User: The target is a DUF3572 family protein, possibly just one domain of it: MQQDQAEALAVQALAFIASDPELLPRFLSLTGIEADQIRQAAREPGFLAGVLQFILAHEPTLIRFSEETQTDPALVSRALNALPFGDNRYEQSI

The starting binder is a nanobody: DVQLVESGGGLVQPGGSLRLSCAASESISGVFRLAWYRQGPGEQRELVAVIYFLGRTEYADSVKGRFTISRDNAKNMVYLLMSNLRPEDTAVYYCNRDPNAPWGQGTQVTVSS

Where does it sit?

Expert: Against a largely hydrophobic patch of helices and loops. Numbering runs sequentially along each chain, without an antibody scheme. In CDR1, binder F32 nestles among target F27, L30, T31, F47, G50 and V51, while CDR2 lies along target T31, G32 and I33. The structures and binding effects are all computed, not measured, and may be mistaken.

User: The first trial is G30K in CDR1, where the glycine only grazes target G46, G50 and Q53. Would this variant beat the starting design?

Expert: Probably not; it is predicted to fall far short. No reliable pose emerges. A long, charged lysine may be hard to fit so near the target helix.

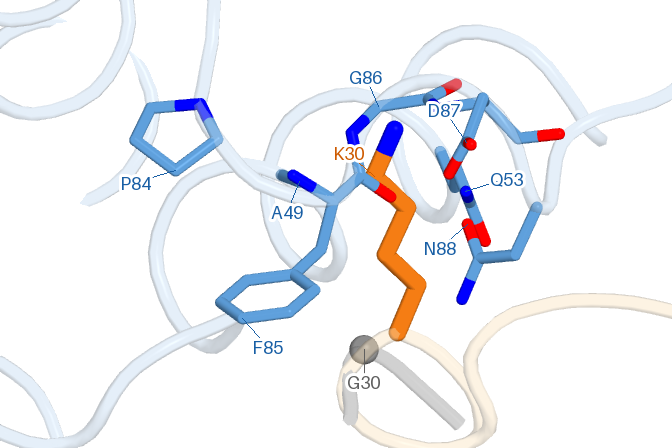
G30K overlaid on the earlier pose near target A49, Q53 and F85, with the old side chain gray, the new one orange and target residues blue. Only one of the repeated predictions is pictured each time, with dashes for its possible hydrogen bonds; the text counts only contacts that most of the models share.

User: Next come V31S and L54H. Binder V31 has no steady contact, and L54 rests on target I33, Q37 and A41. Does the pair weaken binding?

Expert: Yes, severely, according to the prediction. The binding mode becomes uncertain. Histidine may fit poorly beside target I33, or the valine may support CDR1; their effects cannot be separated.

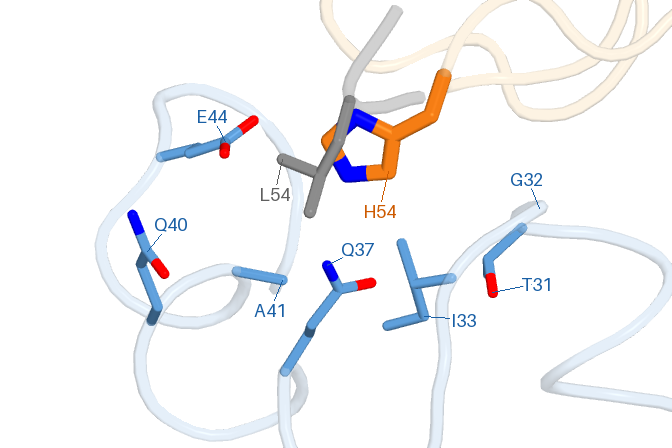
L54H near target I33, Q37 and A41.

User: Binder Y52, in CDR2, lies against target T31 and G32. Characterise the effect of Y52K.

Expert: Unfavourable: predicted binding suffers. The lysine keeps those contacts and hydrogen bonds to the backbone of target S29, but binder L54 loses touch with target Q37. Perhaps the new bond cannot make up for losing a flat, rigid side chain.

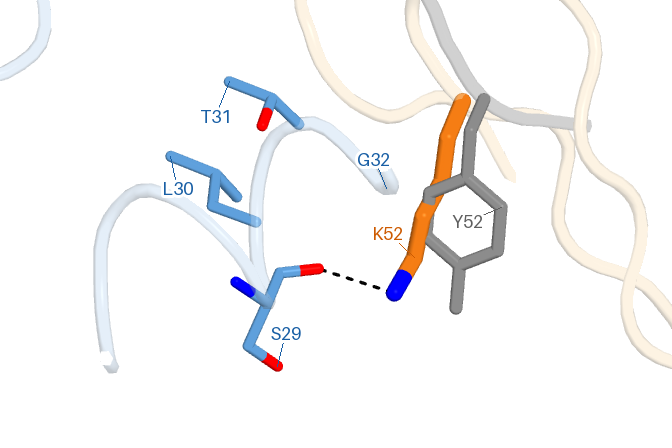
Y52K beside target S29, L30, T31 and G32.

User: Binder S29 touches target F85, and binder R56 hydrogen bonds to the backbone of target G32. With S29Y and R56K, is binding more or less avid?

Expert: More avid, as modelled, making this the best design so far. Y29 reaches target P45 as well as F85, while K56 gives up the hydrogen bond and just brushes G32. An aromatic ring suits proline and phenylalanine neighbours, so the tyrosine is the likelier contributor, though neither mutation is tested alone.

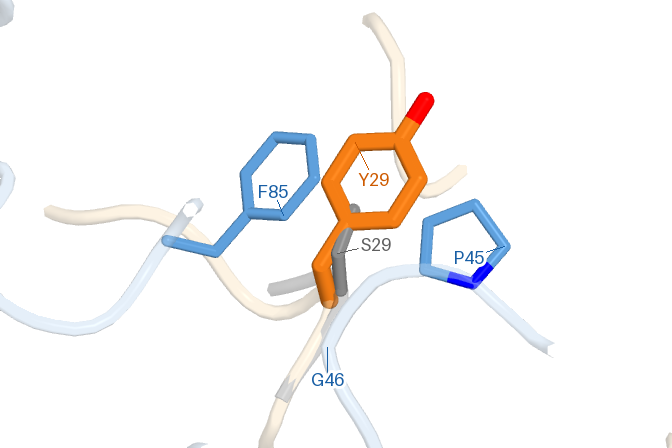
S29Y with target P45, G46 and F85.

User: In that design, binder Y29 meets target P45 and F85, and Y52 meets target L30, T31 and G32. Quick check on Y29W with Y52H: gain, loss or wash?

Expert: A large predicted loss. The model finds no convincing placement. Tryptophan could be too bulky, or histidine could cover the target loop less well; either might be responsible.

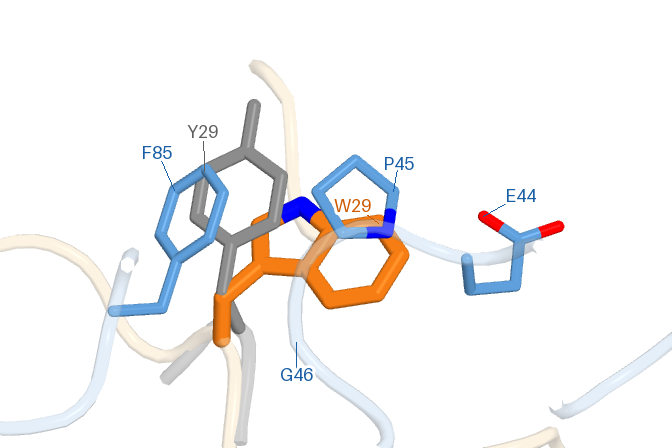
Y29W near target P45, G46 and F85.

User: Binder G30 skims target G46, G50 and Q53, R33 touches target L30, and L54 contacts target I33, Q37 and A41. Would G30K, R33K and L54F together be a step backward?

Expert: Yes, a long one in the prediction, with no trustworthy pose. G30K does similar damage alone, so this says little about the other two.

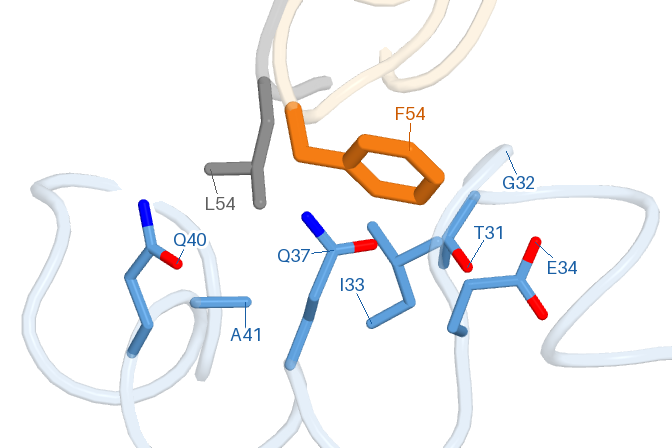
L54F overlaid on the earlier pose near target I33, Q37 and A41.

User: Now G30N, Y52R and P99E. The glycine has the same faint contacts, Y52 lies on target L30, T31 and G32, and P99 in CDR3 touches nothing consistently. Would this variant outdo the best design so far?

Expert: Most likely, yes; it is predicted to bind better, and all three carry forward. Binder N30 settles against target G46 and A49 and hydrogen bonds to the backbone of F85. R52 bonds to the backbone of target S29 and L30 while still covering T31 and G32. E99 makes no steady contact, and binder L54 is left touching only I33.

Asparagine may succeed where lysine fails because it is short and uncharged. Arginine's flat, branched tip can bridge neighbouring carbonyls at a helix end, which may set it apart from lysine at 52. No single mutation can take the credit, though.

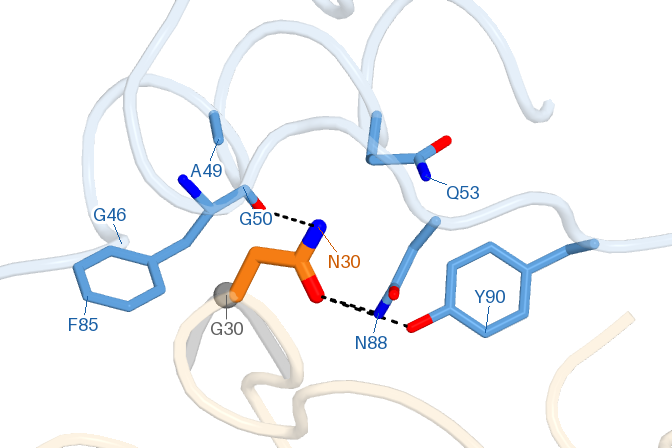
G30N among target G46, A49, Q53 and F85.

User: With binder L54 now resting on target I33 alone, does L54S weaken binding?

Expert: No, it is predicted to strengthen it, giving a new best design so far. The serine keeps the I33 contact and hydrogen bonds to the backbone of target T31 and G32, and its own backbone also bonds to T31. A small hydroxyl side chain probably lets CDR2 draw close and satisfy the loop's exposed backbone, which leucine's side chain cannot do.

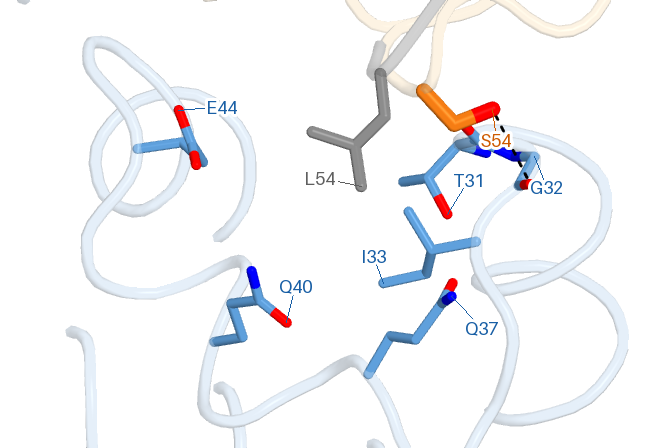
L54S beside target T31, G32 and I33.

User: Binder R52 bonds to the backbone of target S29 and L30. F53 touches target T31, E44 and F47 and shares a backbone hydrogen bond with T31. What is the effect of R52G plus F53L?

Expert: Strongly unfavourable: computed binding drops sharply. No dependable pose remains. Glycine cannot supply arginine's side-chain bonds and leucine lacks the ring, so both could contribute.

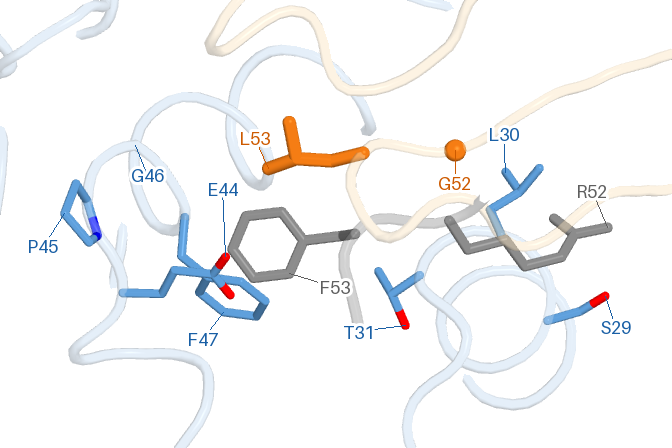
R52G and F53L near target S29, L30, T31 and F47.

User: Y29S and S54L restore two starting residues, replacing the tyrosine on target P45 and F85 and the serine bonded to target T31 and G32. More or less avid than the best design so far?

Expert: Less avid, by prediction. Binder S29 keeps F85 but loses P45, and L54 touches I33 and Q37 without the hydrogen bonds. This fits the earlier benefit of serine at 54, though it leaves the tyrosine's share unresolved.

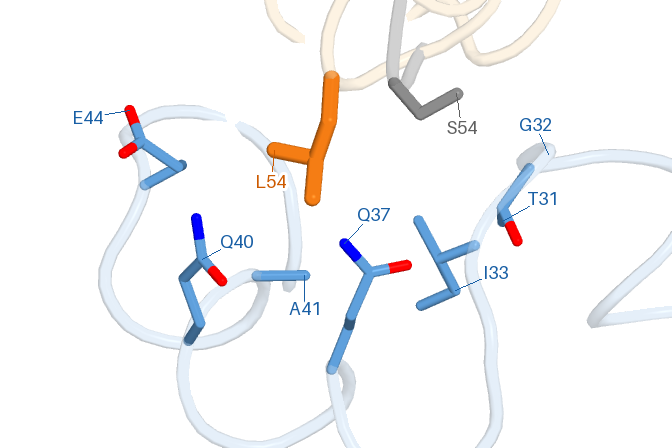
S54L near target T31, G32, I33 and Q37.

User: Binder E26 forms a salt bridge with target R89. Is E26Q a gain, loss or wash?

Expert: A predicted wash, so E26 stays. Glutamine loses the bridge and only brushes target D87 and R89. The charge pair may be exposed to water, where it would add little.

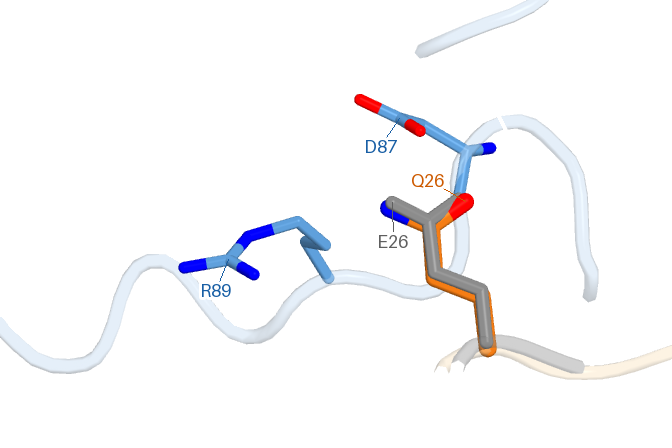
E26Q near target D87 and R89.

User: Would Y29I, replacing the ring that lies on target P45 and F85, set this binder back?

Expert: Yes, modelled binding worsens greatly, and the pose becomes unreliable. Serine here still allows a defined complex, so losing the ring is probably not the whole explanation. Isoleucine branches right beside the backbone and may crowd the target or distort CDR1.

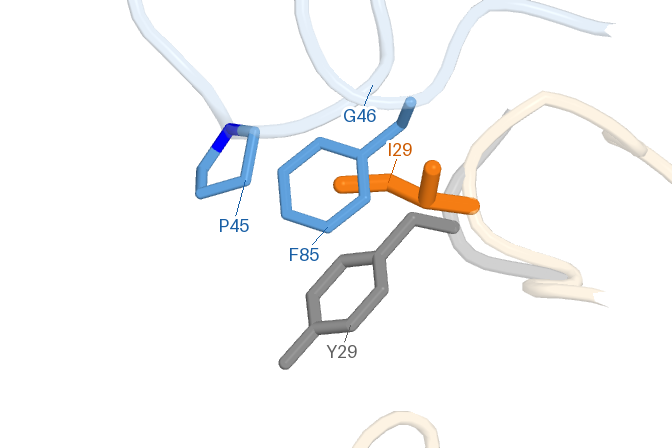
Y29I overlaid on the earlier pose near target P45, G46 and F85.

User: Suppose Y29I is combined with S54A, removing both that ring and the hydroxyl facing target T31 and G32. Would it beat the best design so far?

Expert: Probably not; it is expected to bind far worse, again without a credible pose. Alanine cannot make serine's side-chain bonds, but Y29I is so damaging alone that any cost of S54A is hidden.

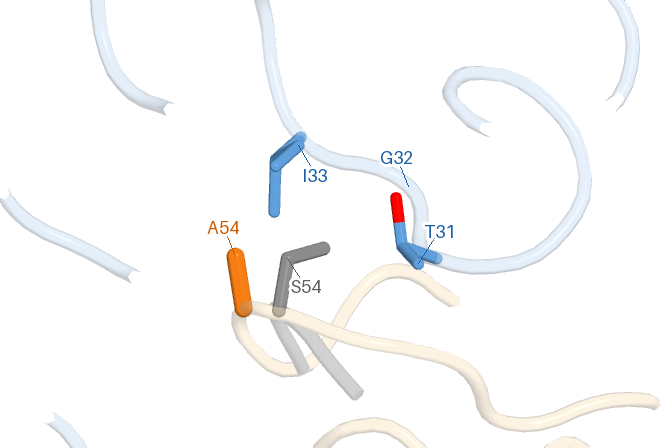
S54A overlaid on the earlier pose beside target T31, G32 and I33.

User: Take Y29S, N30G and S54L. Binder Y29 meets target P45 and F85, N30 touches G46 and A49 and bonds to F85, and S54 bonds to T31 and G32. Do these reversions weaken binding?

Expert: Yes, the prediction is weaker. The P45 contact goes, as do the hydrogen bonds from 30 and 54, which likely explains the decline. The variant with only Y29S and S54L also falls short, so the asparagine's own value remains unclear.

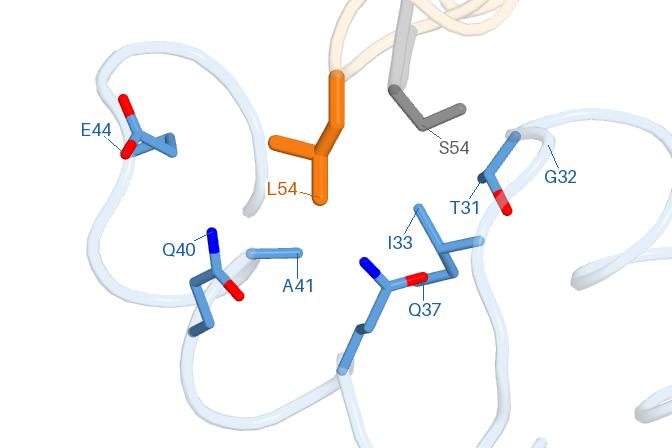
S54L with target T31, G32 and I33.

User: How about N30P, S54L and K56R? Binder N30 bonds to the backbone of target F85, S54 to that of T31 and G32, and K56 lightly touches G32. Characterise the effect.

Expert: Very unfavourable in the model, which cannot place the binder with confidence. Leucine at 54 and arginine at 56 both occur in well-defined complexes earlier, so suspicion falls on proline. It cannot donate a hydrogen bond and may force CDR1 out of shape.

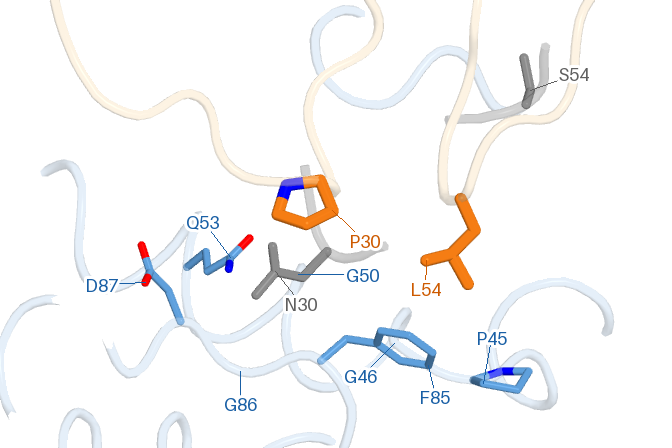
N30P and S54L, with target residues including G46, Q53 and F85.

User: Binder F53 contacts target T31, E44 and F47. Does F53L alone bind more or less avidly than the best design so far?

Expert: Far less avidly, the prediction says. Leucine keeps the backbone bond to T31 and still touches F47, but no longer packs against T31 or E44. A new hydrogen bond from binder N30 to target Q53 does not compensate. The broad, flat ring seems to fill this spot in a way leucine cannot.

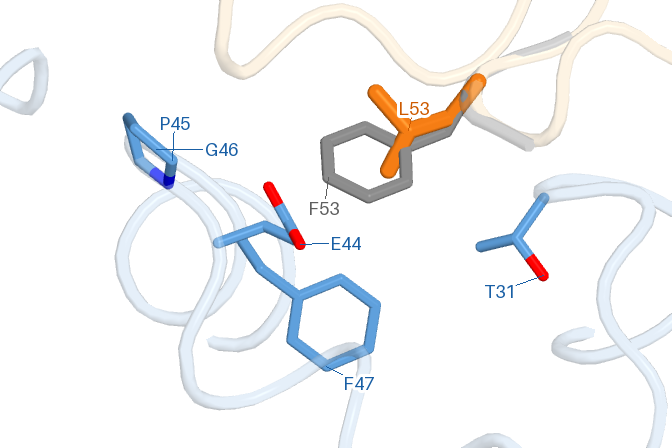
F53L near target T31, E44 and F47.

User: Which design is best overall?

Expert: The one carrying S29Y, G30N, Y52R, L54S, R56K and P99E. It is predicted to bind far better than the start, with a confidently modelled interface: DVQLVESGGGLVQPGGSLRLSCAASESIYNVFRLAWYRQGPGEQRELVAVIRFSGKTEYADSVKGRFTISRDNAKNMVYLLMSNLRPEDTAVYYCNRDENAPWGQGTQVTVSS

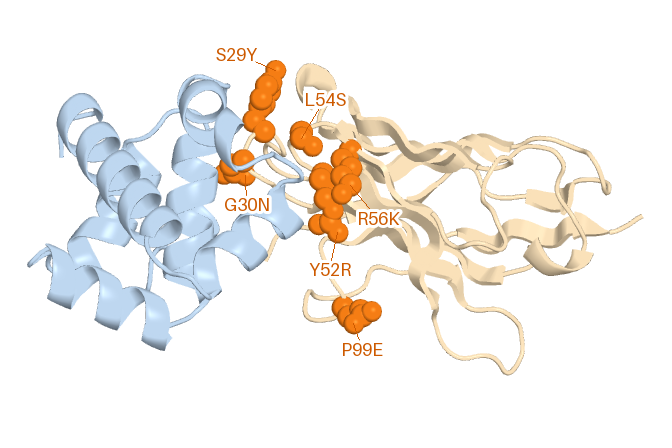
The final complex, with the target pale blue, the binder pale orange and side chains that differ from the start as orange spheres.

User: So what does this target want from a binder?

Expert: The predictions favour aromatic packing flanked by hydrogen bonds to the target's backbone. Binder F32 fills the hydrophobic patch around target F27, L30 and F47, although no trial varies it. Position 53 wants phenylalanine against target T31 and F47, and 29 does best with tyrosine across target P45 and F85.

Around these rings, the clearest predicted gain is a small hydrogen-bonding serine at 54, facing target T31 and G32. Arginine at 52, reaching target S29 and L30, and asparagine at 30, reaching F85, are favoured as a group with P99E. The charge at 26 appears dispensable.

The predictions argue against isoleucine at 29, lysine at 30 or 52, and leucine at 53. Tryptophan at 29, proline at 30, histidine or glycine at 52, and histidine or phenylalanine at 54 are also suspect, but appear only alongside other mutations.